Designing a minibinder for an archaeal DUF1893 protein

How does a small helical protein hold a surface where greasy and polar groups sit side by side? On this DUF1893 domain-containing protein from a Candidatus Bathyarchaeota archaeon, a helix and neighbouring strands offer hydrocarbon and aromatic rings among amides and charges. Covering the former must be balanced against taking water from the latter.

Target sequence: MDDPQIAAYELKSRDVNLLIVKNGSVLYQSSDPGIAGFLRAIDECGPDLYSSTVADKIVGRAVAMLCLYCKIRYVYAVSMTEGAHKLLTEMNVPHISETYIQKLMNRQGTDLCPFERAIKGINDPEEAYKILKKFSTEIKMKASNPFQIEPSRLG

Starting binder, 71 residues: QSEAFYSMVANLLKRMQRRDPEKFKEVAKKFGLSEKEAKNGDFEKIVKKLSDDRILELFMELFQYAMENNQ

Co-folded model of the target and the binder:
């Protein structure tokens, strides 16, 4: 099996959300929700992500931008948005998805997923990465300190 | 083999039938796949009837074809 075949196979057999392969071996895996796993892979693997293969259960424009930022060679998806497909095609990144969906929605189904919305209209992968990393950090801060805004009133 | 792997192989097989029916017929003959079950949409049944070694061979052929024809 080549790297894209390994990545697709191992994503399914390990039942993880994200799996990255390089030189015939699994470099990274994560079941973190959203893009958190990919952002951590960038932090932990750094330049080792260059020319690797990404397999991911859900690839929207946010994940596609991270793939472009890291110069990922191949992308496999279980589900891919039309926006991600268009972007990867325009940038000549080889990819396969099992299914295509129009958009990623928030949990309530009323708007785009917050990460998709945060980079709406952004076309530069480096800019997209900075926005996504900052937004992910802000969400983590709110989750760890829900009362940070008014600590003196909560007692 | 996991249920998620069977579903992936079934989806790749369905993709081939939709995009290239002549290639699908060639692969179906090679692996002894039921064209009747394929017409009924029973792709997971088709895949689950194969031995583990044959499913892996089918996966590799379907995946390689999809990668070559995605560009």
């Amino acid at each position: 099996m080549d790297d894209p075949q390994i990545a697709a196979y191992e994503l399914k057999s390990r039942d993880v959300n994200l799996l990255i392969v390089k030189n015939g071996s699994v470099l990274y895996q994560s079941s973190d929700p959203g893009i958190a796993g990919f952002l951590r892979a960038i932090d932990e693997c750094g330049p080792d992500l260059y020319s690797s293969t990404v397999a991911d259960k859900i690839v929207g424009r946010a994940v596609a931008m991270l793939c472009l930022y890291c110069k990922i060679r191949y992308v496999y998806a279980v589900s891919m948005t039309e926006g991600a497909h268009k972007l990867l095609t325009e940038m000549n990144v080889p990819h396969i998805s099992e299914t295509y969906i129009q958009k990623l929605m928030n949990r309530q189904g009323t708007d785009l997923c917050p990460f998709e919305r945060a980079i709406k209209g952004i076309n530069d992968p480096e800019e997209a990465y900075k926005i996504l990393k900052k937004f992910s950090t802000e969400i983590k801060m709110k989750a760890s300190n829900p009362f940070q805004i008014e600590p003196s009133r909560l007692g | 083999q996991s249920e998620a792997f069977y579903s992936m192989v079934a989806n790749l097989l369905k993709r081939m039938q939709r995009r290239d029916p002549e290639k699908f017929k060639e692969v179906a003959k090679k692996f002894g796949l039921s064209e009747k079950e394929a017409k009924n949409g029973d792709f997971e049944k088709i895949v689950k009837k194969l031995s583990d070694d044959r499913i892996l061979e089918l996966f590799m052929e379907l995946f390689q074809y999809a990668m070559e024809n995605n560009q």

The binder meets the site through helices 1 and 5. All structures and binding changes here are computed predictions, not measurements. Each trial edits the best design so far, the current lead, and is compared with it.

How would you rate F59L as a change to the binder?

Result: harmful, by prediction. In helix 5, Phe59 rests against the target's Met1, Gln5 and Tyr9. With leucine, no reliable bound structure emerges, suggesting that a smaller greasy group cannot replace the ring.

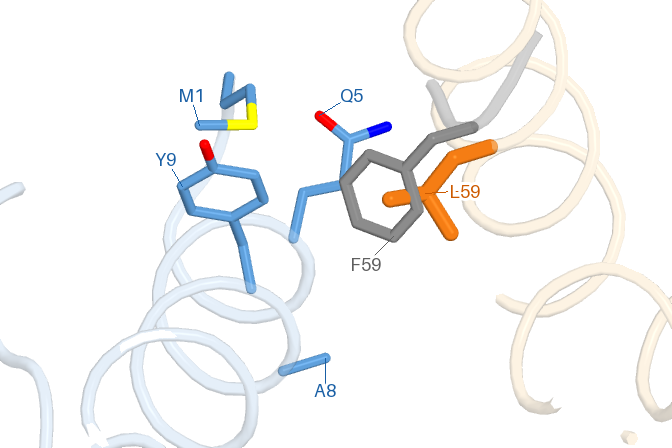
F59L beside target Met1, Gln5, Ala8 and Tyr9, with the old side chain gray, the new orange and target residues blue. Here and below, any dashes link polar atoms that lie close in one sampled model; the description keeps to bonds found in a majority of the models.

Should you prioritize N11Y+L56Q+A66K?

Result: no, predicted binding falls sharply. Binder Asn11 had hydrogen-bonded to target Glu98, Leu56 grazed Met1 and Tyr9, and Ala66 lay against Ile96. Polar groups may suit those last two spots poorly, but the variant's placement is uncertain and no edit is isolated.

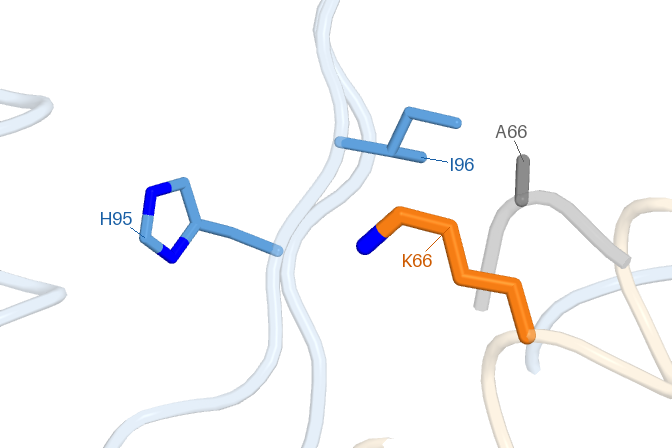
A66K near target His95 and Ile96.

True or false: would N11E+F63N+Q64R cost binding?

Result: true, the predicted loss is large. Binder Phe63 had nestled among target Pro4, Gln5, Ala8, Tyr76 and Ile96, while Gln64 only brushed Gln5. No dependable pose remains. Losing the ring could be responsible, as could placing Glu11 near the target's similarly charged Glu98.

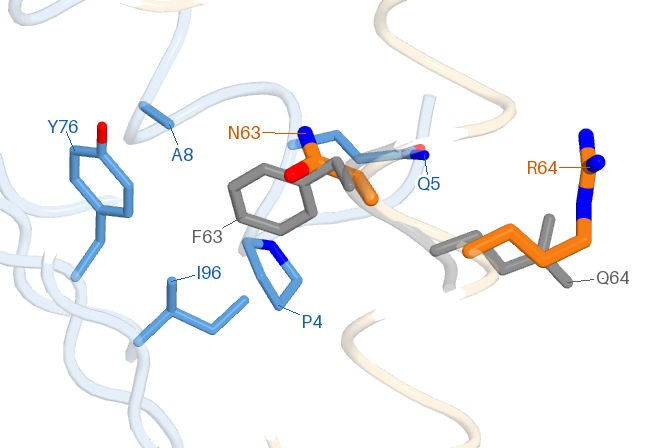
F63N+Q64R overlaid on the earlier pose, with target Pro4, Gln5, Ala8, Tyr76 and Ile96.

How does M60K+Q64N rate?

Result: beneficial in the prediction, and it becomes the current lead. In helix 5, Met60 touched target Met1 and made a backbone hydrogen bond to Gln5; Lys60 instead leans against Gln5. The shorter Asn64 turns a glancing contact with Gln5 into a hydrogen bond. Pairing those amides may help, though either edit could deserve the credit.

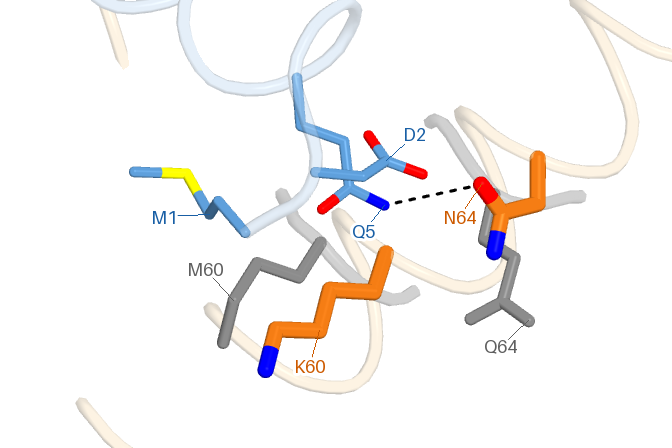
M60K+Q64N beside target Met1, Asp2 and Gln5.

Is F63P worth prioritizing?

Result: no, expected binding drops steeply, with no trustworthy pose. Proline removes the ring lying between the target's helix and strands, and lacks the backbone NH that helix 5 needs. Both probably matter.

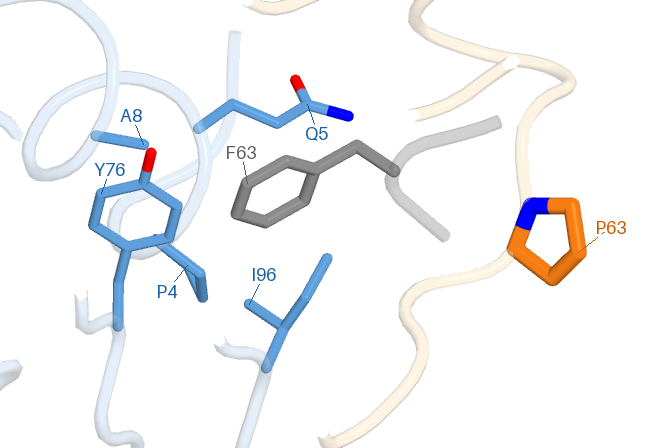
F63P overlaid on the earlier pose, with target Pro4, Gln5, Ala8, Tyr76 and Ile96.

True or false: would M8W weaken binding?

Result: true, as modelled. Met8 in helix 1 touches target Ala8, Lys12 and Tyr76. Tryptophan keeps these, reaches Tyr9 and hydrogen-bonds to Glu98, but binder Ala4 loses Lys12. The rigid bulk may shift the helix, so added contacts need not mean a better fit.

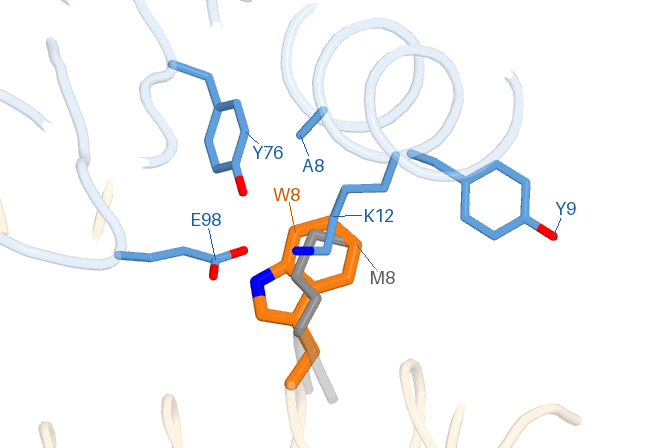
M8W among target Ala8, Tyr9, Lys12, Tyr76 and Glu98.

How would you rate Q71K?

Result: most likely neutral for predicted binding, and it is not kept. The binder's tail residue trades a faint touch on target His95 for one on Thr89. Elsewhere, binder Asn70 gains a hydrogen bond to His95 while Arg15 loses one to the backbone of Ser97, perhaps an even exchange.

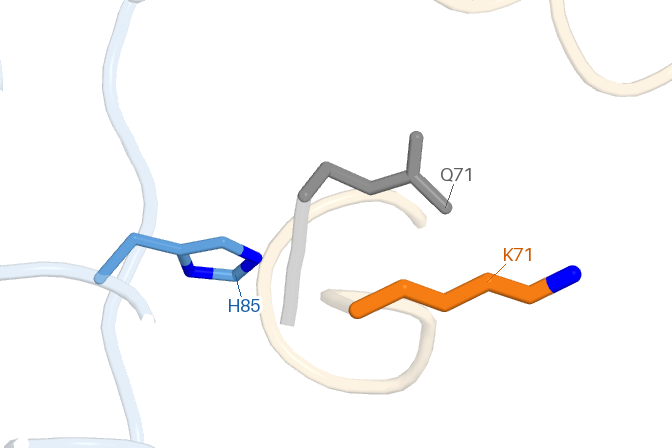
Q71K near target His85, with the old binder superimposed on the new pose.

Would you prioritize F59N+K60R+A66E?

Result: no, computed binding is far weaker, and the binder has no settled placement. Phe59 had covered target Met1 and Gln5, Lys60 met Gln5, and Ala66 met Ile96. An amide and an acid replacing nonpolar groups are plausible culprits, but their effects cannot be separated from that of Arg60.

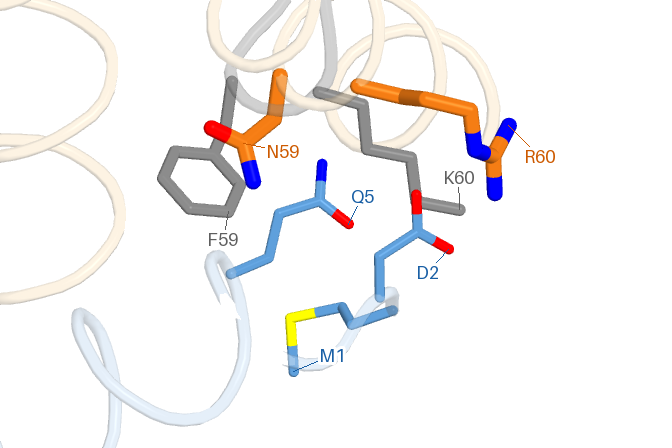
F59N+K60R beside target Met1, Asp2 and Gln5.

True or false: would K60I+N64Y+A66Y sacrifice binding?

Result: true, heavily so in the prediction. The edits replace both Lys60 and Asn64, which engaged target Gln5, and put a large ring where Ala66 met Ile96. Crowding or the loss of Asn64's hydrogen bond might explain it, but the pose is too uncertain to tell.

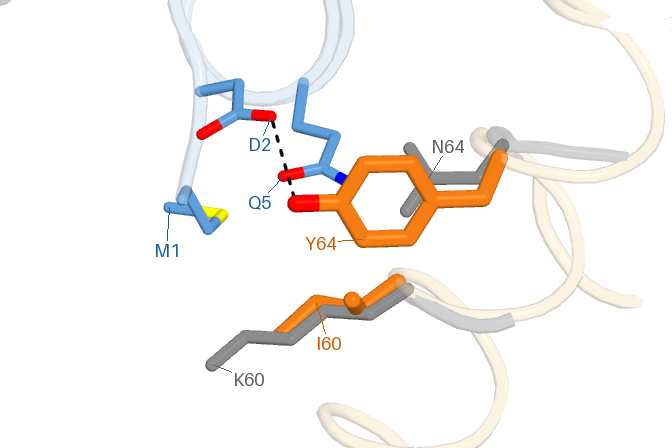
K60I+N64Y beside target Met1, Asp2 and Gln5.

What rating does M67R earn?

Result: beneficial for predicted binding, making it the current lead. Met67 in helix 5 lay against target Tyr74 and Ile96. Arginine keeps Tyr74 and forms a salt bridge with Asp2, while binder Asn70 settles against Ile96. A long chain with a charged tip seems suited to a spot offering both a ring and an acid.

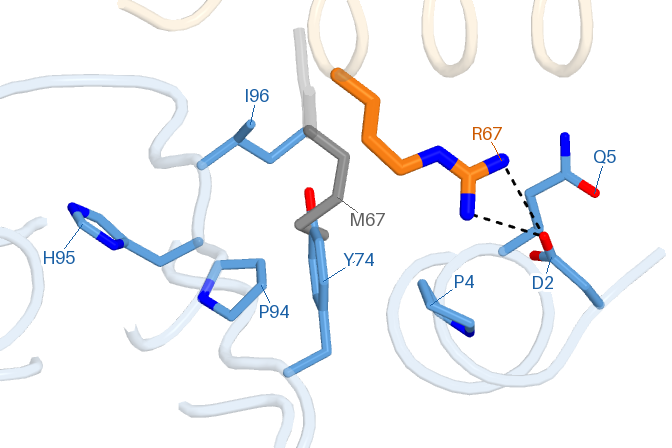
M67R with target Asp2, Pro4, Tyr74 and Ile96.

Does A4M deserve priority?

Result: no, modelled binding falls. Ala4 in helix 1 sits against target Lys12. Methionine also reaches target Asp15, but binder Asn70 loses Ile96. A longer greasy chain may gain little between charged residues while nudging the binder aside.

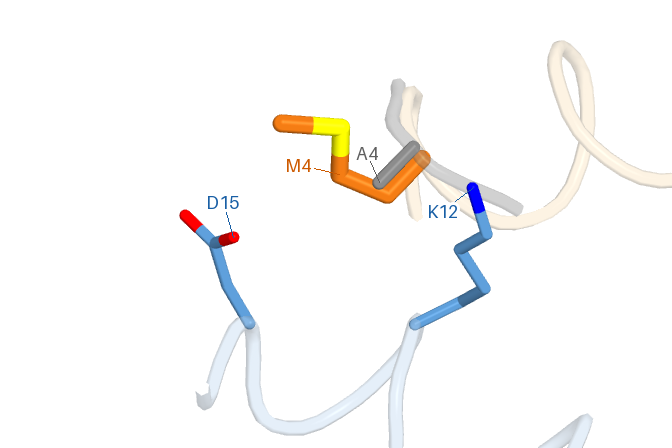
A4M beside target Lys12 and Asp15.

True or false: would F5A+A66V cost binding?

Result: true, by a wide predicted margin. Phe5 in helix 1 lay against target Tyr9; alanine merely skims Lys12 and Ser13, although binder Met8 now reaches Tyr9. Valine at 66 grazes target Ile96 as alanine did. The missing ring is the likelier cause, though valine also favors helices less.

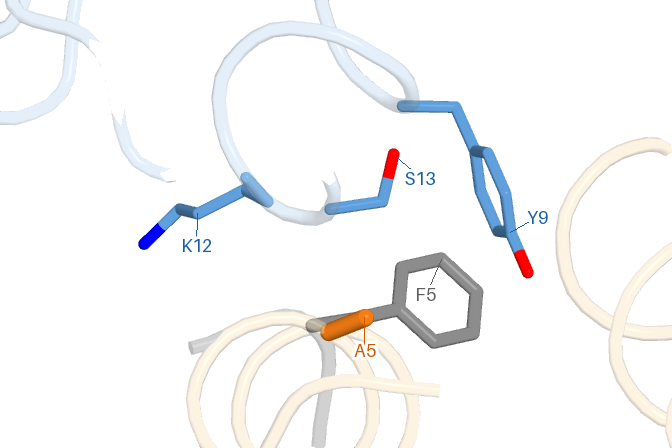
F5A with target Tyr9, Lys12 and Ser13.

How would you rate R15L+A66F+N70V?

Result: very harmful, by prediction. Binder Arg15 and Asn70 had hydrogen-bonded to the target backbone at Ser97 and His95, which leucine and valine side chains cannot do. Phe66 presses against target Ile96, but binder Phe59 and Lys60 lose Met1, and Ser2 loses its bond to Lys12. Exposed backbone here may prefer polar partners.

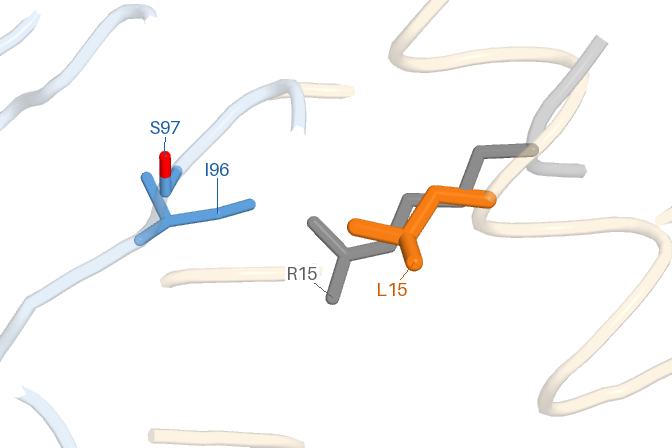
R15L near target Ile96 and Ser97.

Should S2P+M8P+F59G be a priority?

Result: no, predicted binding drops greatly, with no credible pose. Binder Ser2 had hydrogen-bonded to the backbone of target Lys12, while Met8 and Phe59 covered much of the target helix. Besides removing those side chains, proline at 8 and glycine at 59 probably unsettle both binding helices.

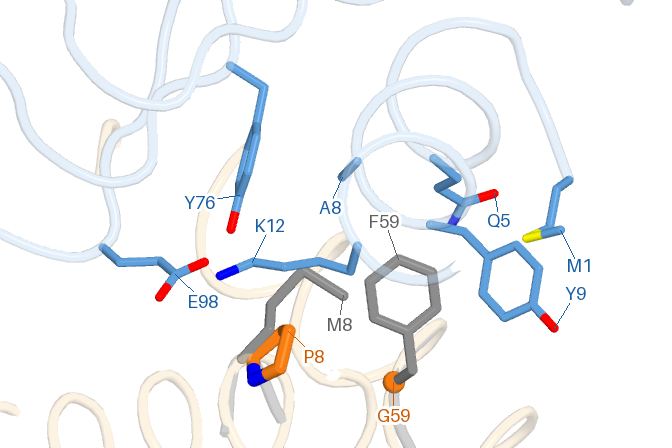
M8P+F59G overlaid on the earlier pose, with target Met1, Gln5, Ala8, Tyr9, Lys12 and Tyr76.

True or false: would R15N+V27T+L56M reduce binding?

Result: false, predicted binding improves, and this becomes the current lead. Asn15 in helix 1 hydrogen-bonds to the backbone of target Glu98, where arginine used Ser97, and binder Asn11 now nestles against Glu98. Met56 keeps target Tyr9 but gives up Met1; Thr27 in helix 2 makes no lasting target contact. A closer polar fit around Glu98 is plausible, but no edit is isolated.

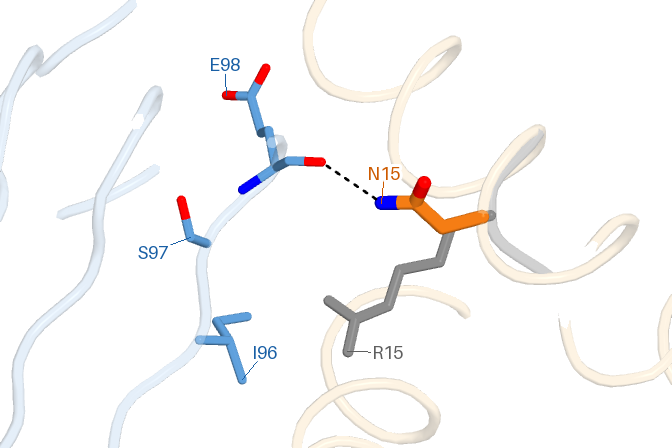
R15N beside target Ile96, Ser97 and Glu98.

How does F5L rate?

Result: harmful to expected binding. Leucine still touches target Tyr9, so the contacts alone do not explain the loss. Together with the Ala5 variant, it suggests that Tyr9 prefers a broad aromatic partner.

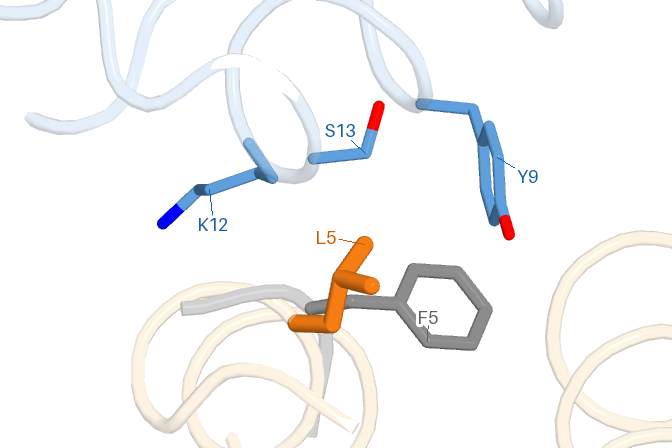
F5L with target Tyr9, Lys12 and Ser13.

Would you prioritize N70Q?

Result: no particular reason to, since predicted binding is about unchanged, and it is not kept. Near the end of helix 5, Asn70 now only brushes target Ile96, Ser97 and Tyr100. Glutamine sits more firmly on Ile96, but this edge apparently accepts either amide.

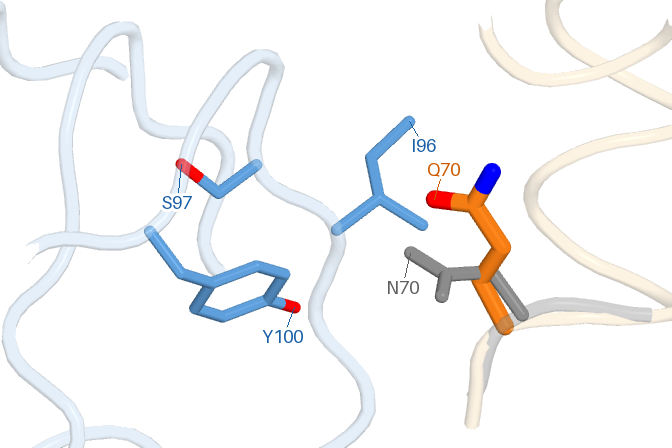
N70Q near target Ile96, Ser97 and Tyr100.

The best design overall carries R15N+V27T+L56M+M60K+Q64N+M67R. It has a confidently modelled interface and is predicted to bind far better than the start.

Final binder: QSEAFYSMVANLLKNMQRRDPEKFKETAKKFGLSEKEAKNGDFEKIVKKLSDDRIMELFKELFNYARENNQ

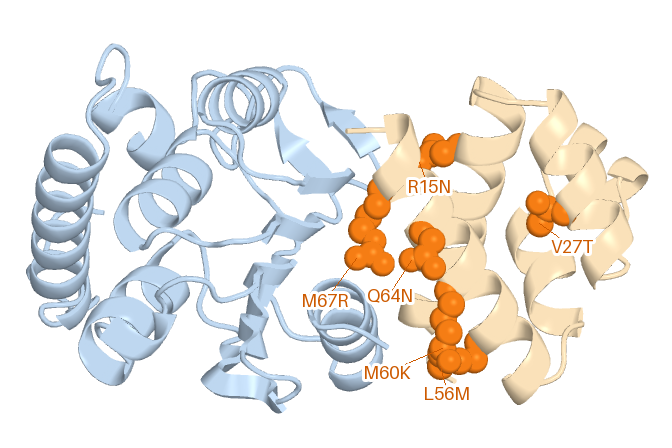
The final complex, with the target pale blue, the binder pale orange and changed side chains as orange spheres.

What does this target want? The predictions favor a nonpolar centre: binder Phe63 between the target's helix and strands, Phe59 over Met1, Gln5 and Tyr9, Phe5 against Tyr9, and flexible Met8 by Ala8, Lys12 and Tyr76. Around it they favor matched polar groups, most clearly binder Arg67 reaching target Asp2. Binder Asn64 at target Gln5 and Asn15 at Glu98 also appear useful, though each arrived with other edits.

The predictions argue against shrinking those phenylalanines, enlarging binder Ala4 or Met8, putting proline inside the binding helices, or giving the target's exposed backbone only greasy partners. Keeping binder Ala66 looks prudent, although its replacements were never tried alone, while positions 70 and 71 appear to tolerate modest polar swaps.